# Refining a nanobody against a bacterial DUF3310 protein

The target is a bacterial DUF3310 domain-containing protein, possibly just one domain of it. Its binding site is mostly helical, mixing hydrophobic and charged side chains.

Target sequence: MPDSAQQHDIIEKSPHYNTRSVEAIHFIRHMDFATGNAFKYIWRFGLKDTTGLERGKRNYYIKNALIYRPNFVSEDVGYCMIRMLSAMAEEFERDQFELLVALISASMGDYELLIARARQLELFPIAAEHLLLNGG

Starting nanobody: QGQLVESGGGLVQPGGSLRLSCADAGSNFERRSHAWYRQAPGKERELVARIIGEPFDFYADFVKGRFTISRDNAKSTLYLQMNSLKPEDTAMYYCARIRFSGRQRTLYWGQGTRVTVSA

Modelled complex:
Amino acid sequence: MPDSAQQHDIIEKSPHYNTRSVEAIHFIRHMDFATGNAFKYIWRFGLKDTTGLERGKRNYYIKNALIYRPNFVSEDVGYCMIRMLSAMAEEFERDQFELLVALISASMGDYELLIARARQLELFPIAAEHLLLNGG
Amino acid sequence: QGQLVESGGGLVQPGGSLRLSCADAGSNFERRSHAWYRQAPGKERELVARIIGEPFDFYADFVKGRFTISRDNAKSTLYLQMNSLKPEDTAMYYCARIRFSGRQRTLYWGQGTRVTVSA
Repeated sequence: MPDSAQQHDIIEKSPHYNTRSVEAIHFIRHMDFATGNAFKYIWRFGLKDTTGLERGKRNYYIKNALIYRPNFVSEDVGYCMIRMLSAMAEEFERDQFELLVALISASMGDYELLIARARQLELFPIAAEHLLLNGG
Repeated sequence: QGQLVESGGGLVQPGGSLRLSCADAGSNFERRSHAWYRQAPGKERELVARIIGEPFDFYADFVKGRFTISRDNAKSTLYLQMNSLKPEDTAMYYCARIRFSGRQRTLYWGQGTRVTVSA
């Protein structure tokens, strides 16, 4: 689990990450590597960040989740995470919040919302969409 | 797992409204994830709206604020309020219950209710 050390350095310097009422680790610790890291980057930078590195890492982890479709989070834990996140919904931009919910749902094995949001937000080139975004 | 029974479809003019209902005889209704899907002639079934866990709702882009998903836990009934209907909303509408058993996701479908929007 090397992701915590590298992500910790970047995460702690973001003003958006440090102002939340609950820290991202309380969600991420339940998730697989791909959905957890995607969750972290969306949490920290949202969808309107301006750096290519952060956008690239976000999209890399979403792409990995869509390819491998991990499902580490049980139904009960996933719904508890969704309820906890929803109680703090106003701390996020709408598209950011909805993508965070979609990532929790994906970590339960339900990729339908992540697929829908990836398509809506045009996260991937059109050439890649049918390979990544088919099925739910 | 109990059956899902949709109702409330029909013929309506453009701009009109319909309220779809789905009675879910399954156990633990309020703890389940529920959704409405639709399938137009010659097209694939597509998600319209979904309730995920207790407080979160999702809507497809084509809804554009015109539809509202809700449920009445006391009656174990899912609803879709459809306003400002357009001819392109013509489809068979299905309710679904989404369950997880271990790592397996399963959708339980109703029989559907037909909505026709025409002048």

Two nanobody binding loops, CDR2 and CDR3, supply most of the initial contacts. In CDR2, Phe56 and Phe58 lie against target helices. The nanobody's Arg50 and Arg105 form salt bridges with target Asp110 and Glu112, while its Phe100 rests against target Met108.

All structures and binding effects here are computed rather than measured, so they may be mistaken. Each design mutates the running best, initially the starting nanobody, and is compared with it.

## 1. Positions 56 and 58

Mutating phenylalanine 56 to methionine and phenylalanine 58 to alanine ranks far worse. Originally, the first ring meets target Phe97, Glu98 and Val101, and the second meets target Leu113, Ala116 and Arg117. No reliable pose emerges for the mutant, but lost hydrophobic packing is a plausible cause.

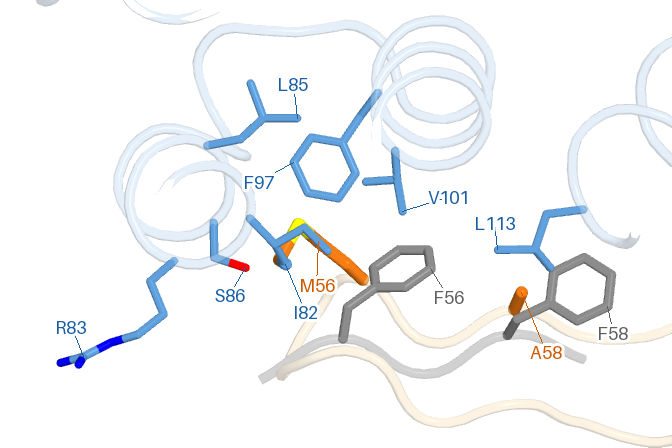
Phenylalanine 56 to methionine and phenylalanine 58 to alanine (old side chains gray, new orange), with target residues including Phe97, Val101 and Leu113 in blue. In every panel, a dashed line is a polar contact in that particular model; the text follows the consensus of the predictions, so the two can differ.

## 2. Positions 52 and 54

With isoleucine 52 to methionine and glutamate 54 to glycine, the rank hardly moves. Methionine keeps the contact with target Leu113 and adds Ile82, while glycine gives up only a glancing touch on target Arg83. Neither mutation is kept.

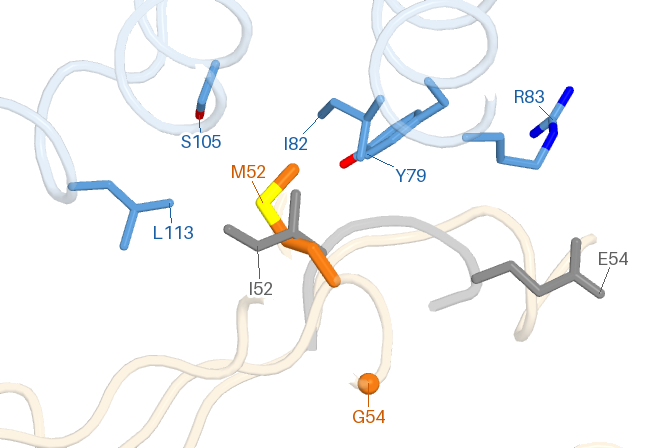
Isoleucine 52 to methionine and glutamate 54 to glycine, with target Ile82, Arg83 and Leu113.

## 3. Positions 100 and 105

Changing phenylalanine 100 to tyrosine and arginine 105 to alanine is predicted to impair binding. The new pose is uncertain, but small, neutral alanine cannot replace arginine's salt bridges to target Asp110 and Glu112, which may explain the drop.

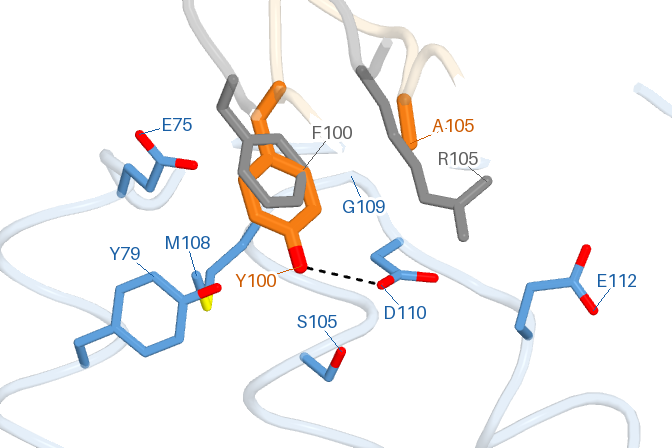
Phenylalanine 100 to tyrosine and arginine 105 to alanine, with target Met108, Asp110 and Glu112.

## 4. Positions 50 and 103

Arginine 50 to tyrosine with arginine 103 to tyrosine scores below the running best. The first arginine pairs with target Asp110 and Glu112, and the second hydrogen-bonds to target Asn71. Lost charge attraction is a reasonable guess, though there is no dependable structure to check.

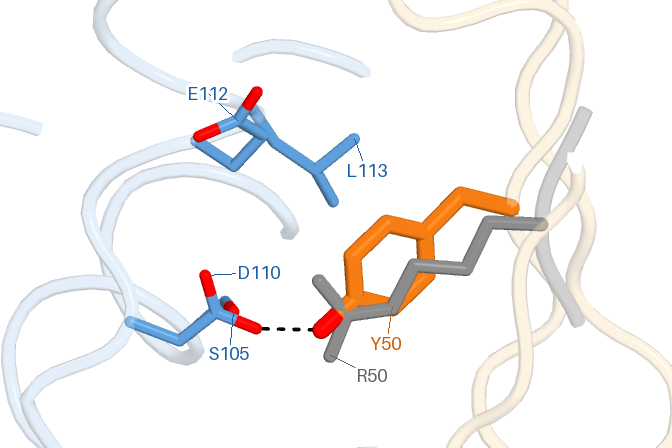
Arginine 50 to tyrosine, with target Asp110 and Glu112.

## 5. Positions 33 and 50

Pairing serine 33 to asparagine with arginine 50 to tyrosine ranks worse. The serine, in CDR1, only grazes target Tyr79. Although the mutant cannot be placed confidently, suspicion falls on losing the arginine's salt bridges, as in design 4.

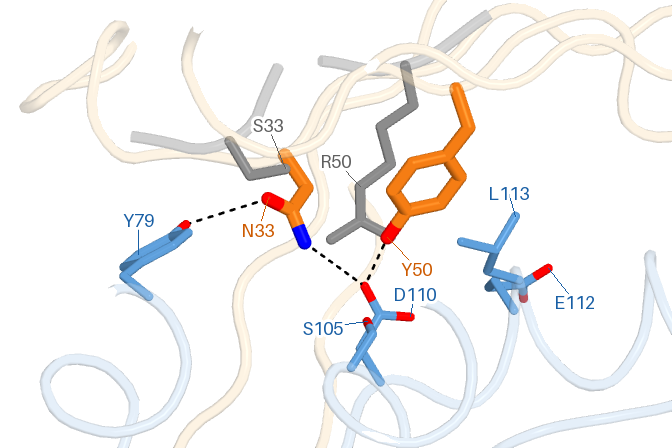
Serine 33 to asparagine and arginine 50 to tyrosine, with target Tyr79, Asp110 and Glu112.

## 6. Positions 55 and 58

Proline 55 to valine with phenylalanine 58 to tyrosine ranks far better and becomes the running best. Valine touches target Arg83 as well as Ser86, and nanobody Ser33 settles against target Tyr79. Yet tyrosine retains only target Leu113, which nanobody Ile52 no longer meets. These shifts hardly explain so large a gain; perhaps removing proline lets CDR2 relax.

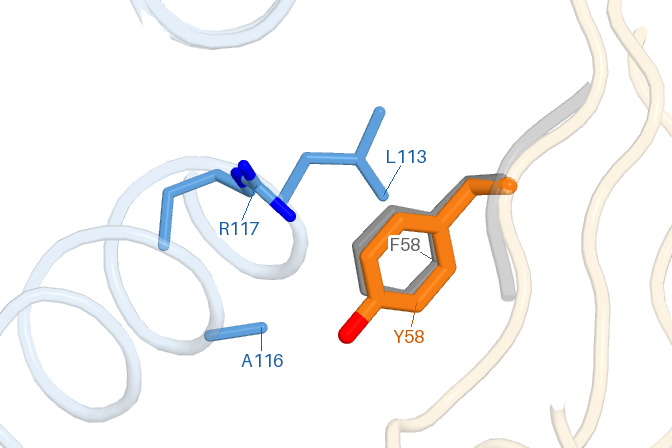
Phenylalanine 58 to tyrosine, with target Leu113, Ala116 and Arg117.

## 7. Positions 100 and 103

Phenylalanine 100 to tyrosine plus arginine 103 to histidine scores about level with the running best and is set aside. Tyrosine adds hydrogen bonds to target Glu75 and Asp110, and histidine spreads along target Asn71 through Ser74. Extra contacts do not guarantee a better rank.

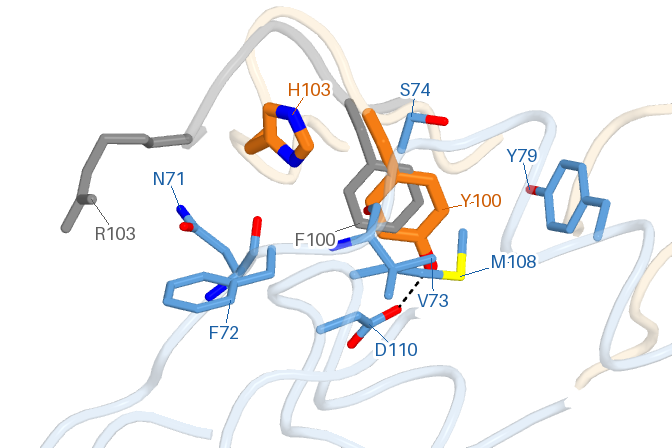
Phenylalanine 100 to tyrosine and arginine 103 to histidine, with target Asn71, Val73 and Asp110.

## 8. Positions 100 and 105

On the current running best, phenylalanine 100 to tyrosine with arginine 105 to alanine ranks far worse. The complex is too uncertain to inspect. Since design 7 tolerates this tyrosine, the likelier cause is losing arginine's bridges to target Asp110 and Glu112.

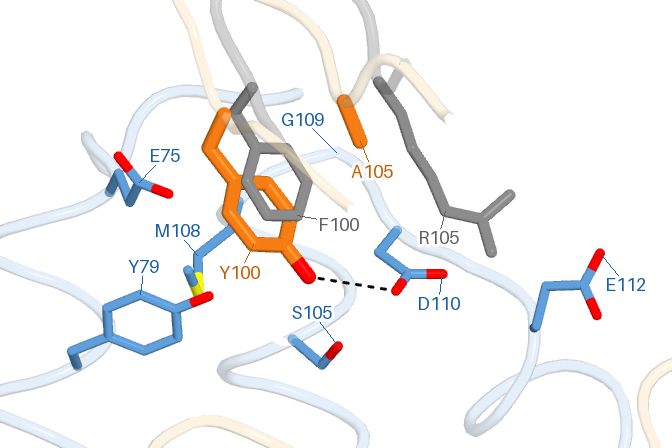
Phenylalanine 100 to tyrosine and arginine 105 to alanine, with target Glu75, Asp110 and Glu112.

## 9. Positions 99 and 105

Together, arginine 99 to glutamate and arginine 105 to alanine are predicted to impair binding. Glutamate loses the salt bridge to target Glu75, whose negative charge it shares. Alanine still touches target Asp110 but offers no charge, and nanobody Arg50 loses its bridge to target Glu112. This acidic surface appears to need positive partners.

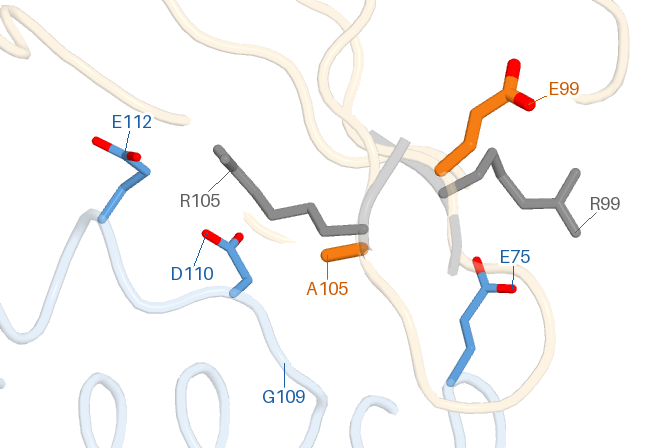
Arginine 99 to glutamate and arginine 105 to alanine, with target Glu75, Asp110 and Glu112.

## 10. Positions 53 and 104

Glycine 53 to leucine with glutamine 104 to arginine scores above the running best and replaces it. Leucine lays a hydrophobic side chain against target Tyr79, where glycine has no lasting contact, while arginine merely brushes target Asn71. Nanobody Glu54 gains a salt bridge to target Arg83, and nanobody Ser33 a hydrogen bond to target Tyr79. Neither mutation is tested alone, so credit goes to the pair.

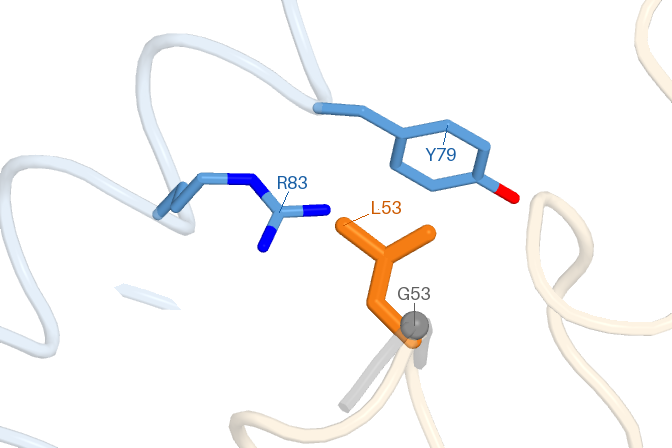
Glycine 53 to leucine, with target Tyr79 and Arg83.

## 11. Positions 50 and 100

Combining arginine 50 to tyrosine with phenylalanine 100 to leucine ranks worse. Tyrosine hydrogen-bonds to target Asp110 but forfeits arginine's salt bridges. Leucine keeps the ring's packing partners, yet its backbone hydrogen bond to target Glu75 disappears, as does the bridge there from nanobody Arg99. Weaker charge pairing probably contributes.

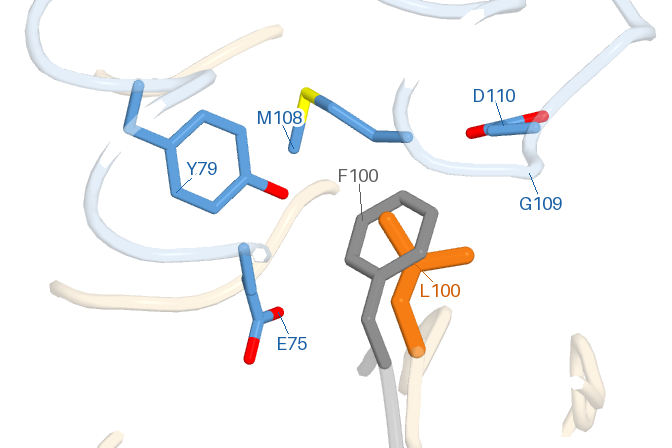
Phenylalanine 100 to leucine, with target Glu75, Met108 and Asp110.

## 12. Positions 32 and 103

Arginine 32 to valine and arginine 103 to threonine leave the rank essentially unchanged and are not kept. Valine loses a salt bridge to target Glu75, so apparently some bridges are dispensable. Threonine preserves the backbone hydrogen bond to target Asn71, which needs no long side chain.

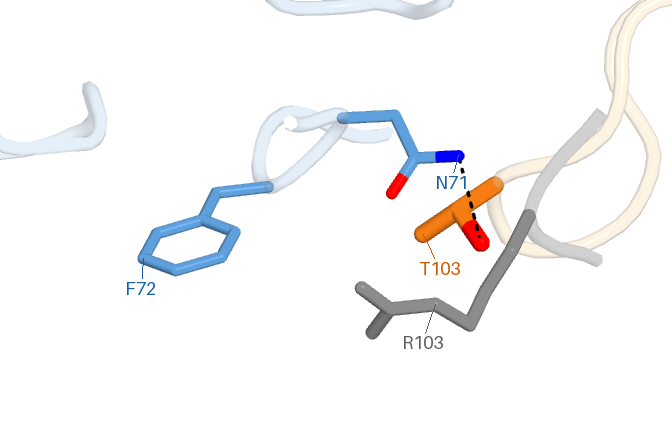
Arginine 103 to threonine, with target Asn71 and Phe72.

## 13. Positions 31 and 53

After arginine 31 to serine and leucine 53 to histidine, the design scores far below the running best. Beforehand, arginine only skims target Tyr79, whereas leucine sits against it. The more polar histidine may suit that spot poorly, but without a trustworthy pose the cause stays open.

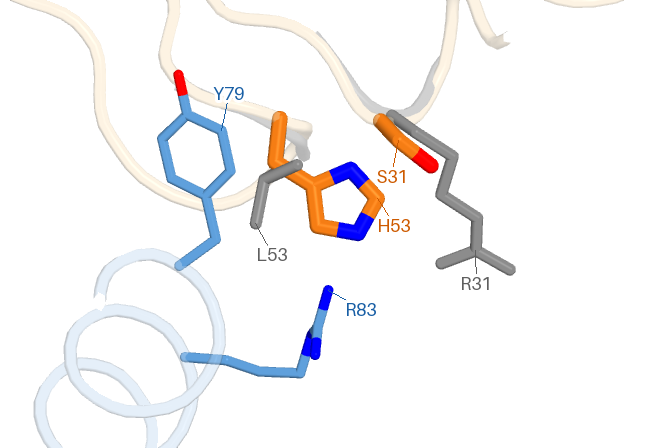
Arginine 31 to serine and leucine 53 to histidine, with target Tyr79 and Arg83.

## 14. Positions 33 and 103

Serine 33 to tyrosine with arginine 103 to histidine ranks worse. Tyrosine reaches target Ile82 and Met108 but sacrifices serine's hydrogen bonds to target Tyr79, and nanobody Ile52 and Val55 lose contacts. Histidine lies near target Asn71, much as in design 7, suggesting that tyrosine's bulk is the problem.

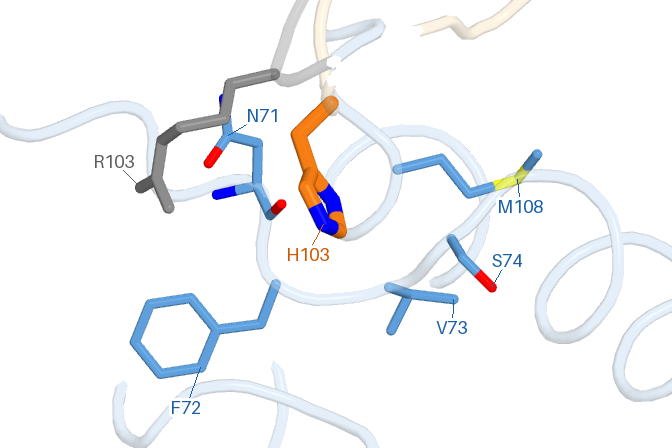
Arginine 103 to histidine, with target Asn71, Val73 and Ser74.

## 15. Positions 53 and 100

Introducing leucine 53 to aspartate and phenylalanine 100 to arginine is predicted to impair binding severely. Aspartate bridges to target Arg83, but leaves target Tyr79, and nanobody Glu54 loses its own bridge. Arginine keeps target Met108 while losing Glu75 and Asp110. Charges seem poor substitutes for packing here.

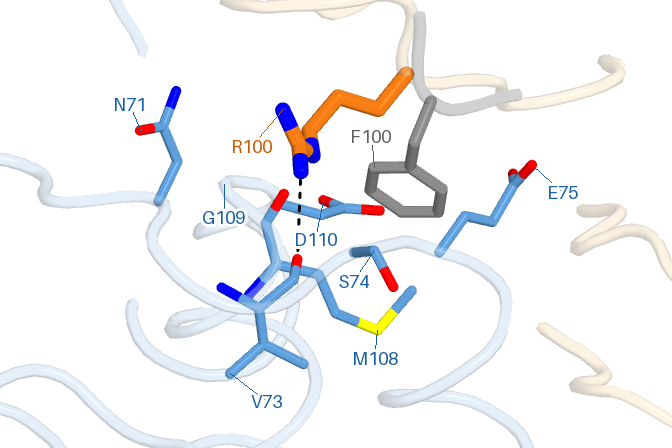
Phenylalanine 100 to arginine, with target Glu75, Met108 and Asp110.

## 16. Positions 104 and 105

Arginine 104 to histidine with arginine 105 to asparagine ranks far worse. Position 104 stays on the fringe, near target Asn71. The short, neutral asparagine loses the bridges to target Asp110 and Glu112, the more probable cause.

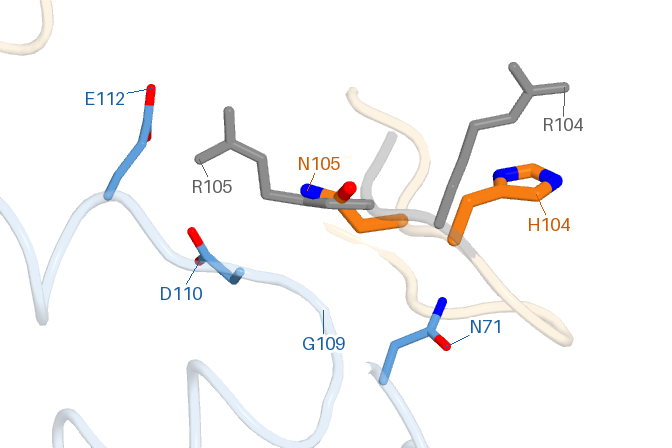
Arginine 104 to histidine and arginine 105 to asparagine, with target Asn71, Asp110 and Glu112.

## 17. Positions 58 and 100

Tyrosine 58 to methionine and phenylalanine 100 to tyrosine are predicted to improve binding, and both are kept. Flexible methionine adds target Glu98 to its contacts with Leu113 and Arg117. The new tyrosine hydrogen-bonds to target Asp110 and meets target Tyr79. Nanobody Asp57 and Tyr59 gain backbone hydrogen bonds to target Arg94 and Arg117, respectively. Either mutation, or both, could be responsible.

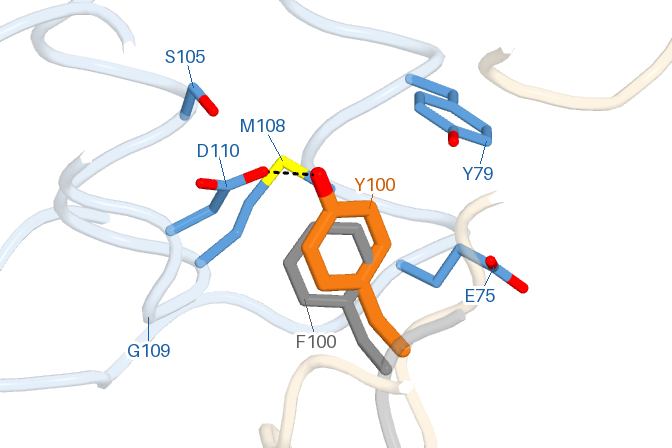
Phenylalanine 100 to tyrosine, with target Tyr79, Met108 and Asp110.

## What the predictions favor

Design 17 is the overall best and ranks far better than the start. Its new residues are Leu53, Val55, Met58, Tyr100 and Arg104.

Final nanobody: QGQLVESGGGLVQPGGSLRLSCADAGSNFERRSHAWYRQAPGKERELVARIILEVFDMYADFVKGRFTISRDNAKSTLYLQMNSLKPEDTAMYYCARIRYSGRRRTLYWGQGTRVTVSA

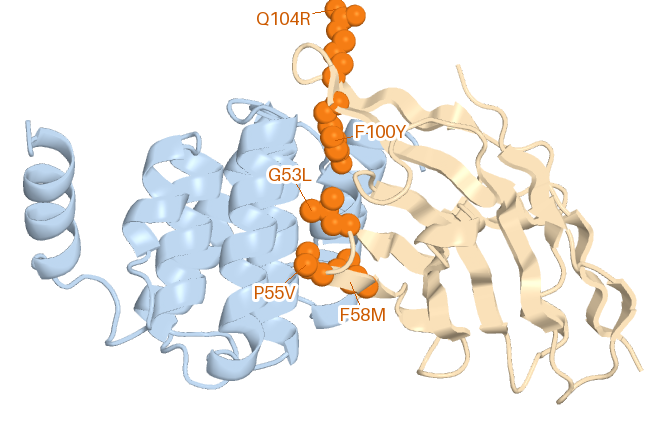
The final complex, with the target pale blue, the nanobody pale orange and side chains that differ from the start as orange spheres.

The predictions favor arginines at nanobody positions 50 and 105, facing target Asp110 and Glu112. Every design that replaces either ranks worse, although mutations always come in pairs, so individual roles are inferred.

They also favor a hydrophobic CDR2 face, with the nanobody's Leu53, Val55, Phe56 and Met58 against the target helices. An aromatic ring at nanobody position 100 appears to suit the surface around target Met108, and a small polar residue at position 33 suits target Tyr79. Nanobody position 103 seems more permissive, accepting histidine or threonine.

The changes to avoid, by these predictions, are neutralizing nanobody position 50 or 105, stripping both rings from 56 and 58, enlarging 33, and putting polar residues at 53 or arginine at 100.